An exposed strand poses a particular chemical problem: its backbone needs hydrogen-bond partners in the right register, while the side chains around it need a complementary surface. On this target, an RNase H type-1 domain-containing protein from Juglandaceae, such a strand lay beside the end of a helix, amid a mixture of hydrophobic and acidic residues. All structures and effects on binding described here were computed rather than measured, and may be mistaken.

Target sequence: MQYPSPPMVIHWQAPLVDWYKINWDGAVHKDKGLIGIGVVIRDRSGQVIATLRQKEKLYPDPLLAESYGALQAVKLAREIGLHQVILEGDSLQVTKALVEDREALSSSSIFCSEARYFLKLFAKWEVSHVRRNDNHIAYLLAKDTLIITDQIVTMENPPSCIHAFI

Starting design, a 74-residue minibinder: MAPPRTIEEIKASLILELRREPDGVLVTITAKDGREYQEPELLASLGLRPTTDPEESEAFFLRLARARVALRRR

Computed backbone of the complex, before any changes:
């Protein structure tokens, strides 16, 4: 069988051709004993398809917030039925841990191990470290968790806190 | 008289939000015209049984969310 060359974007390929970019950030609220998680999922044209804002009563450590946030981001992408994803975060330690298959010896390692399990269920997946300035939407969502109760998931209609940046 | 919308057309026209609260789960659904539905109102308008079970409400939200994502691939 002979495959024709696709256009630069698409050709005959199977239905799993669309990629989604997932940015996440974890914030700590030390005075309140809380962490805040922000997630934004965008298609290849940059359109927001989902956001997550989640406040949790977990020990407010930056590494823990980032690793728990990665787990929540991957779970959301799975739950809404994405098949091909690029996960992006601004923590080098967590982004490395997501791709490395090492023993889990801490709470943050356990979150990363679970996130890796879910990542492997995608048809295709990548993890990328990005600069803090290139992760600003996720940061704003994580900070917005100070004013929410527990969790908000929104499909497509971006929350007002990120309107200036989309 | 306009024809009734299909379930798939209704699913595609809605803006979906899930809020988890200490005392339950709230699904808020907004039509393109800006009208908000709570889950019981939407279920009734689709001829479906209402529920107060948070797990069923969350499952309903995810069904709608997955349908929205699937339509984007088409």
């Amino acid at each position: 069988m002979q495959y024709p060359s696709p256009p630069m974007v698409i050709h005959w390929q199977a239905p799993l051709v669309d990629w989604y970019k997932i940015n996440w950030d974890g914030a700590v609220h030390k005075d309140k004993g809380l962490i805040g998680i922000g997630v934004v999922i965008r298609d290849r044209s940059g359109q927001v398809i989902a956001t997550l804002r989640q406040k949790e009563k977990l020990y407010p450590d930056p590494l823990l917030a980032e690793s728990y946030g990665a787990l929540q981001a991957v779970k959301l992408a799975r739950e809404i039925g994405l098949h091909q994803v690029i996960l992006e975060g601004d923590s080098l330690q967590v982004t490395k841990a997501l791709v490395e298959d090492r023993e889990a010896l801490s709470s943050s390692s356990i979150f990363c191990s679970e996130a890796r399990y879910f990542l492997k269920l995608f048809a295709k997946w990548e993890v990328s470290h990005v600069r803090r300035n290139d992760n600003h939407i996720a940061y704003l969502l994580a900070k917005d968790t100070l004013i929410i109760t527990d969790q908000i998931v929104t499909m497509e209609n971006p929350p007002s806190c990120i309107h200036a940046f989309i | 008289m306009a024809p009734p919308r299909t379930i798939e057309e209704i699913k595609a026209s809605l803006i979906l939000e899930l809020r988890r609260e200490p005392d339950g789960v709230l699904v808020t659904i907004t039509a393109k015209d800006g009208r908000e539905y709570q889950e019981p109102e939407l279920l009734a308008s689709l001829g479906l049984r209402p529920t107060t079970d948070p797990e069923e409400s969350e499952a309903f939200f995810l069904r709608l969310a997955r349908a929205r994502v699937a339509l984007r691939r088409r």

In the starting model, the binder's first strand paired with the target strand, with binder Leu16, Leu18 and Arg20 making backbone hydrogen bonds to target Met155, Val153 and Gln151, respectively. The binder's third helix covered target Glu79, Ile80 and Leu82 and formed salt bridges with target Asp43 and Glu156. Each round mutated the best design so far, called the parent, and was judged against it.

Round 1 made L18Q in the binder's first strand, and predicted binding was greatly reduced. Leu18 had paired with the backbone of target Val153, whereas the variant could not be placed reliably on the target. Glutamine offers the same backbone groups, so the likely cost was putting a polar amide in hydrophobic surroundings. Leucine stayed.

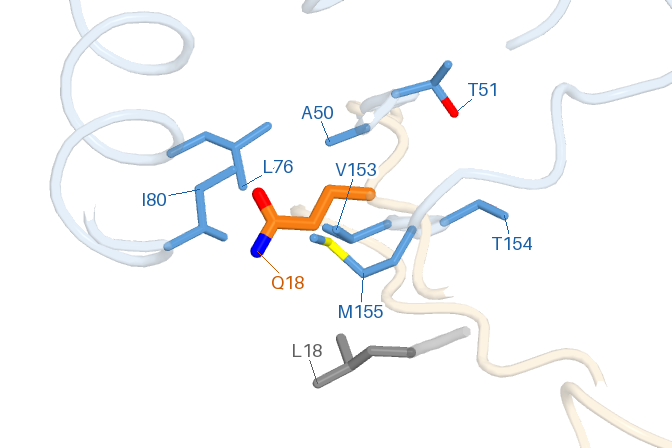
L18Q laid onto the parent's pose near target Leu76, Ile80, Val153 and Met155, with the old side chain in gray, the new one in orange and target residues in blue. Each close-up shows one of several predicted models, with close polar atoms joined by dashes; the text counts only contacts that most of the models share.

With R20L, round 2 gave a design far less likely to bind, by the model. Binder Arg20, farther along the same strand, had hydrogen-bonded to target Gln151 in addition to pairing with its backbone. No dependable bound structure emerged with leucine, perhaps because this end of the strand suits a long, polar side chain. The mutation was dropped.

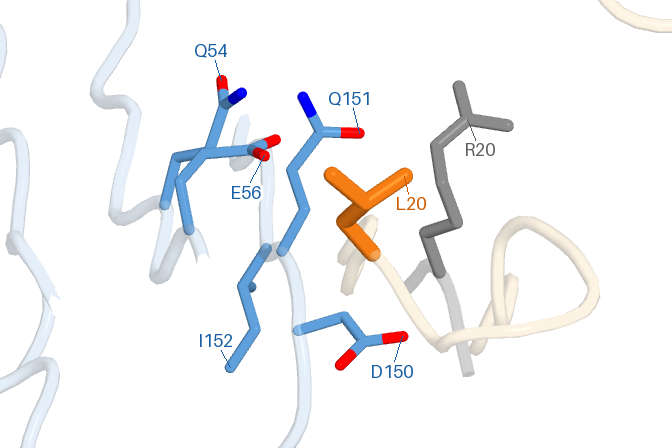
R20L overlaid on the parent's pose, with target Glu56, Asp150 and Gln151.

Round 3 tested R66M in the third helix, which sharply reduced predicted binding. Binder Arg66 had rested against target Glu79 and Ile80 and hydrogen-bonded to the Glu79 backbone. Methionine is also long and flexible, but it has neither a charge nor a side-chain donor, which may explain why the variant's placement became uncertain. The parent stood.

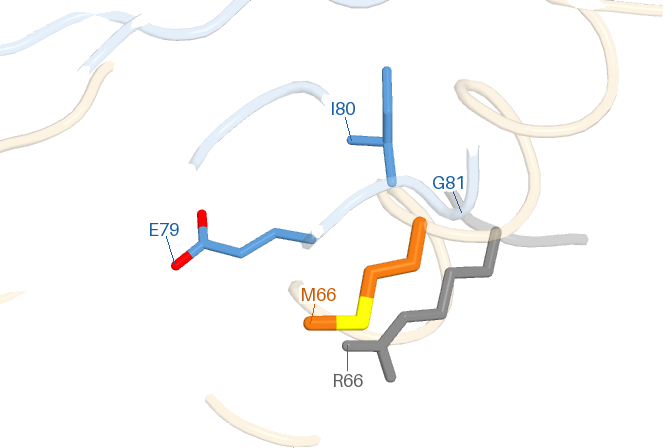
R66M overlaid on the parent's pose beside target Glu79, Ile80 and Gly81.

In round 4, L62F on the same helix improved predicted binding. Leu62 had touched only target Glu79, while phenylalanine also reached target Leu76 and Ile80. The larger ring probably covered this hydrophobic patch more fully. Binder Leu18 also gained packing against target Val153, as did binder Arg66 against target Gly81. This variant became the parent.

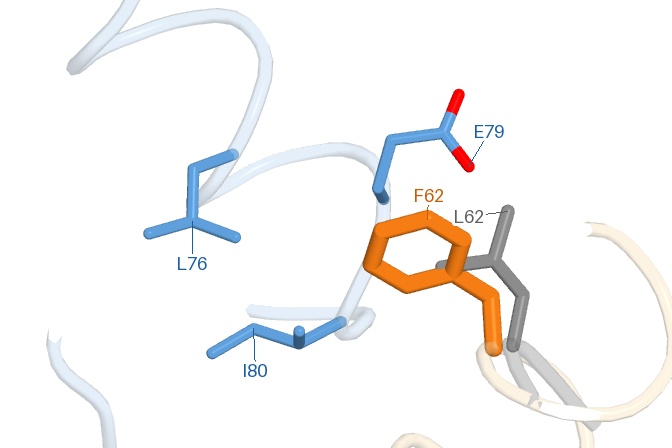
L62F with target Leu76, Glu79 and Ile80.

Round 5 introduced I15R in the first strand, and predicted binding was much reduced. Binder Ile15 had lain against target Asn157, but with arginine the model found no convincing complex. Losing a branched, strand-favoring residue may have unsettled this parent's pairing strand, though the contacts did not establish a cause. The mutation was not kept.

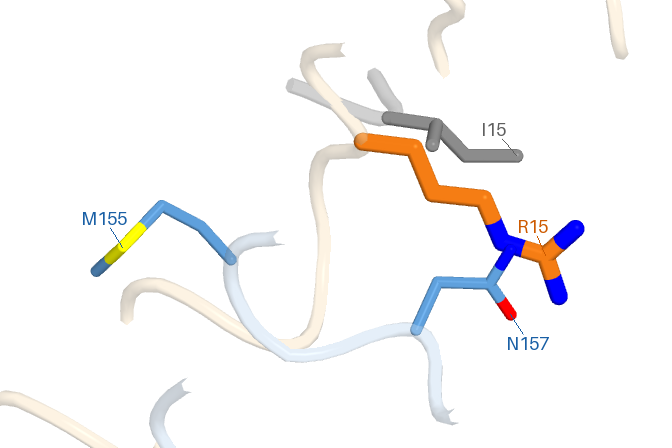
I15R overlaid on the parent's pose near target Met155 and Asn157.

I29A, in round 6, made the design more likely to bind, by the model. Neither isoleucine nor alanine at this position in the binder's second strand made a lasting contact with the target. However, binder Arg20 gained a backbone hydrogen bond and packing with target Asp150. The effect was presumably indirect, with a smaller side chain letting the first strand settle differently. I29A was carried forward.

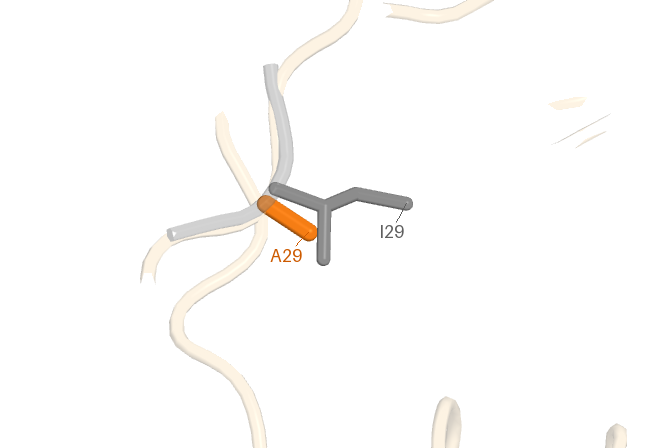
I29A, with no target residue close enough to be drawn.

Round 7 applied I15R to this new parent, and predicted binding was greatly reduced. Where Ile15 had met target Asn157, arginine only grazed target Met155, and the binder shifted on the target. Binder Glu17 lost its hydrogen bond to target Thr154, and binder Arg20 lost its hold on target Asp150. The disturbance thus ran along the paired strand, and the parent was retained.

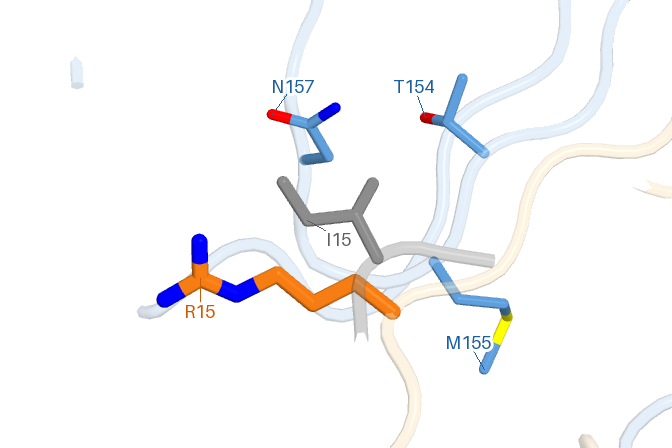
I15R with target Thr154, Met155 and Asn157.

R66K left predicted binding essentially unchanged in round 8. Lysine stayed against target Ile80 and Gly81 but gave up the arginine's packing, salt bridge and backbone-directed hydrogen bond with target Glu79. Meanwhile, binder Glu17 gained packing with target Thr154. Set beside the methionine result, this suggested that a positive charge mattered more than any particular bond to Glu79, although the two mutations had different parents. Arg66 remained.

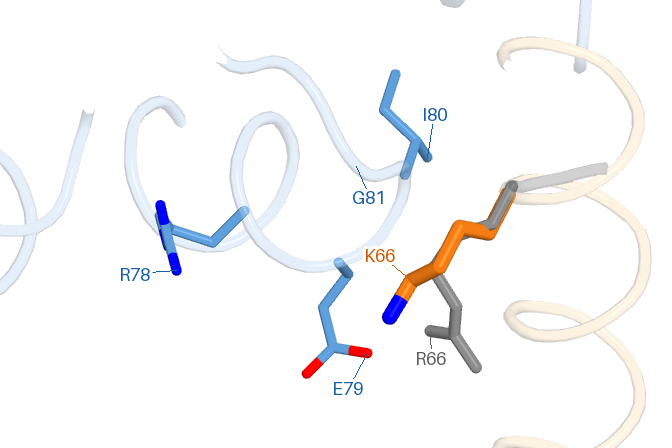
R66K with target Arg78, Glu79, Ile80 and Gly81.

Round 9 placed K11A in the binder's first helix, and predicted binding improved. Neither residue had a persistent contact with the target. Elsewhere, binder Glu17 traded its hydrogen bond to target Thr154 for packing, and binder Arg20 lost a hydrogen bond to target Gln151. These changes did not explain the gain, though alanine's preference for helices might have helped the binder's own fold. K11A joined the parent.

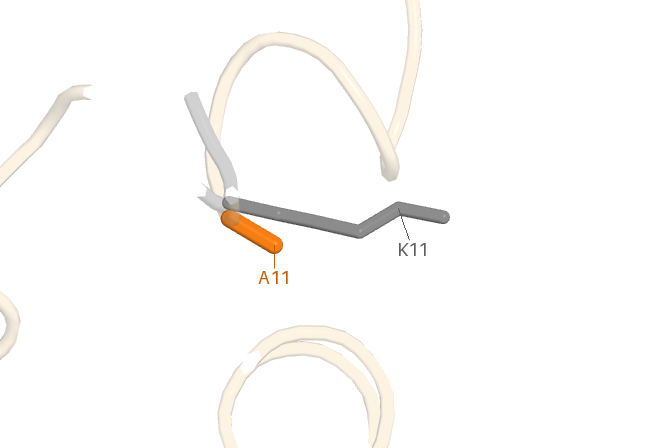
K11A, with no target residue near enough to appear.

Round 10 combined L16E and R66V, and the model rated the result far less likely to bind. Binder Leu16 had paired with and nestled against target Met155, while binder Arg66 had engaged target Glu79, Ile80 and Gly81. The variant had no trustworthy bound arrangement. An acid beside methionine or the loss of a long, basic side chain could each have been responsible, and the pair could not separate them. Both were discarded.

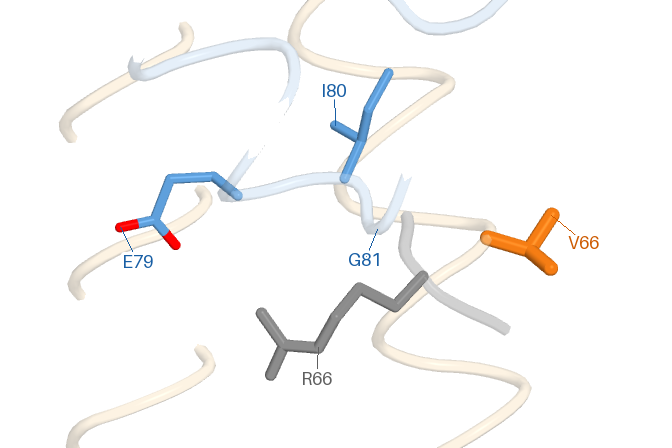
R66V overlaid on the parent's pose near target Glu79, Ile80 and Gly81.

In round 11, I15R together with E56A left predicted binding about the same. Arg15 kept the isoleucine's contact with target Asn157 and also reached target Glu156. Binder position 56, in the third helix, had no regular target contact before or after. Binder Arg72 gained packing with target Asp43, while binder Glu17 and Arg66 lost theirs with target Thr154 and Gly81, respectively. The parent did not change.

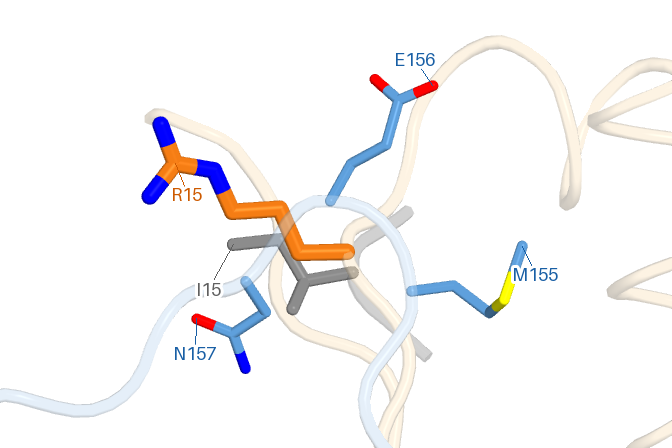
I15R with target Met155, Glu156 and Asn157.

Round 12 made I15R alone, and predicted binding was effectively unchanged. The contacts gained and lost matched those of round 11, so E56A had not been needed for arginine to be tolerated. This parent differed from that of round 7 only by K11A. One possible reading was that removing a positive charge close by in the binder's sequence made Arg15 easier to accommodate. The variant was not adopted.

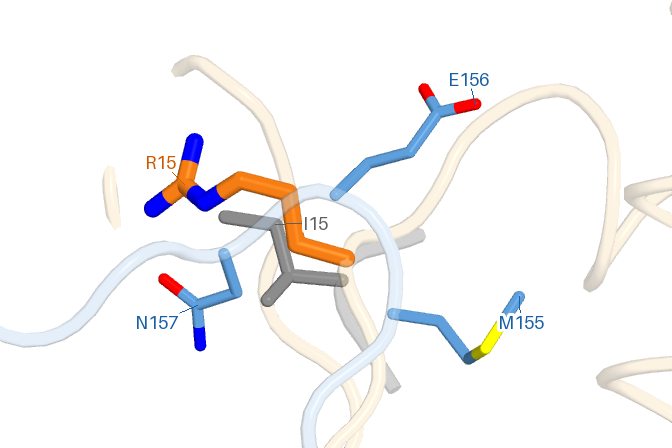
I15R beside target Met155, Glu156 and Asn157.

With I15S in round 13, the design was about as likely to bind as its parent, by the model. Serine still touched target Asn157, binder Arg72 gained packing with target Asp43, and binder Glu17 lost it with target Thr154. In this background, position 15 apparently did not need a large hydrophobic side chain. The parent was kept.

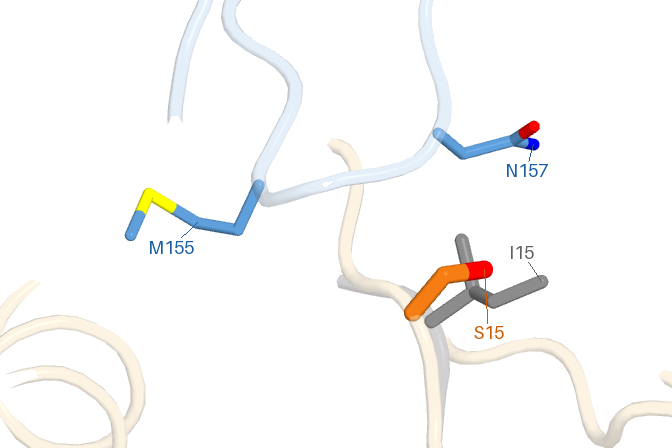
I15S with target Met155 and Asn157.

Round 14 tried L18I, with no appreciable change in predicted binding. Isoleucine preserved both the backbone pairing and the packing with target Val153, and binder Glu17 regained its hydrogen bond to target Thr154. Together with the glutamine result, this suggested that hydrophobic character counted for more than exact shape here. Leu18 was retained.

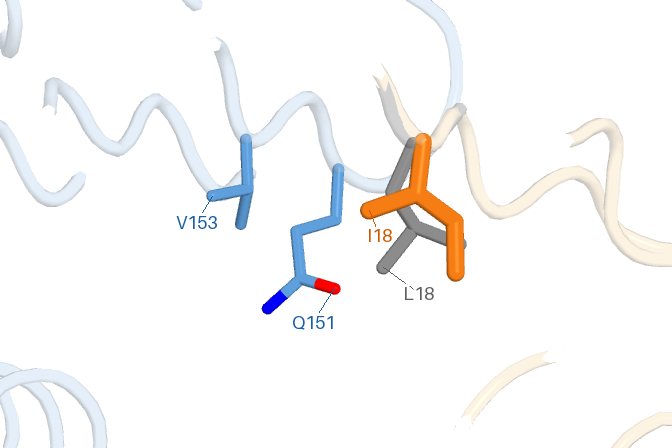
L18I with target Gln151 and Val153.

Round 15 paired I15R with R68K, and predicted binding improved. In the third helix, Lys68 kept the arginine's packing and salt bridge with target Glu156 and added contact with target Met155. Binder Arg15 lay against target Glu156 and Asn157, and the other contact changes repeated those of round 12. Since I15R alone had been neutral on this parent, the gain pointed to R68K, perhaps through its fit against Met155, although lysine was never tested there without Arg15. Both mutations were carried forward.

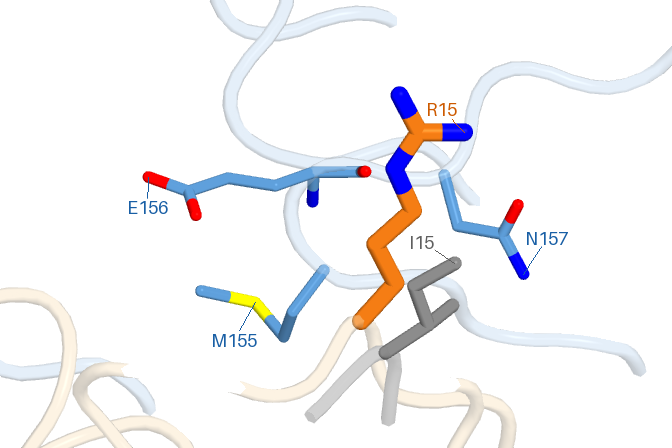
I15R shown against target Met155, Glu156 and Asn157.

In round 16, R66K on the updated parent left predicted binding much as it was. Lysine maintained the packing against target Glu79 and Ile80 but lacked the hydrogen bond to the Glu79 backbone, again suggesting that this bond was dispensable. Arg66 stayed.

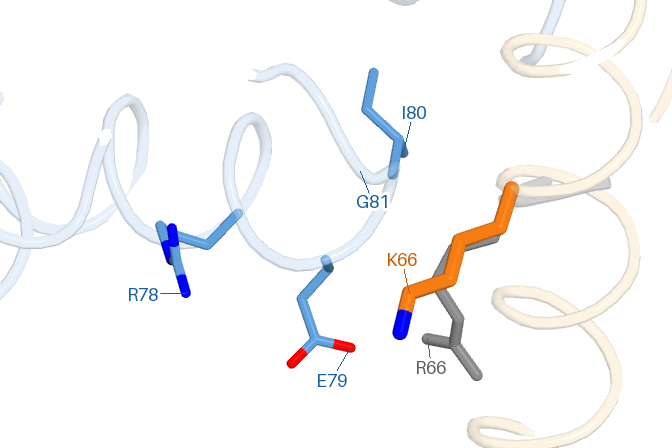
R66K beside target Arg78, Glu79, Ile80 and Gly81.

The best design overall came from round 15 and carried K11A, I15R, I29A, L62F and R68K. Its interface was modelled with confidence, and its predicted binding was greatly improved over the start.

Final sequence: MAPPRTIEEIAASLRLELRREPDGVLVTATAKDGREYQEPELLASLGLRPTTDPEESEAFFFRLARAKVALRRR

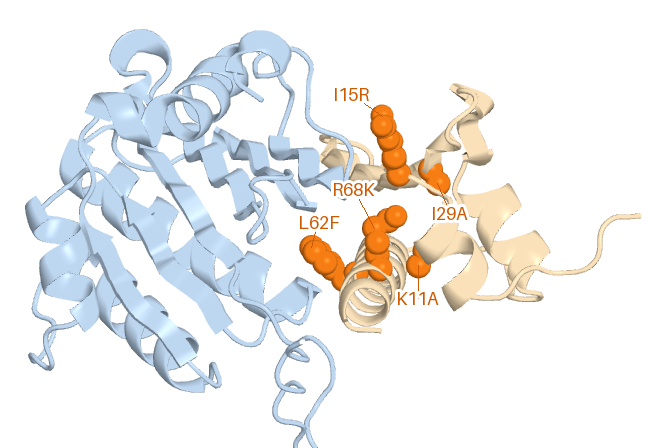
The whole final complex, with the target in pale blue, the binder in pale orange and side chains that differ from the start as orange spheres.

For this target, the predictions favored a binder strand whose residues 16, 18 and 20 paired with the target backbone between Asp150 and Met155. Binder position 18 suited leucine or isoleucine against target Val153, position 20 did better with arginine than leucine, and binder Leu16 covered target Met155. On the binder's helix, the favored residues were phenylalanine at 62 over target Leu76 and Ile80, either arginine or lysine at 66 near target Glu79, and lysine at 68 against target Met155 and Glu156, at least alongside Arg15. Binder Phe61, Ala65 and Val69 supplied further hydrophobic contact and Arg72 bridged to target Asp43 and Glu156, though none of these was varied. Away from the interface, alanine was preferred at binder positions 11 and 29.

The predictions argued against a polar amide at binder position 18, hydrophobic replacements for the arginines at 20 and 66, the combination of L16E with R66V, and arginine at 15 while the binder still carried Lys11.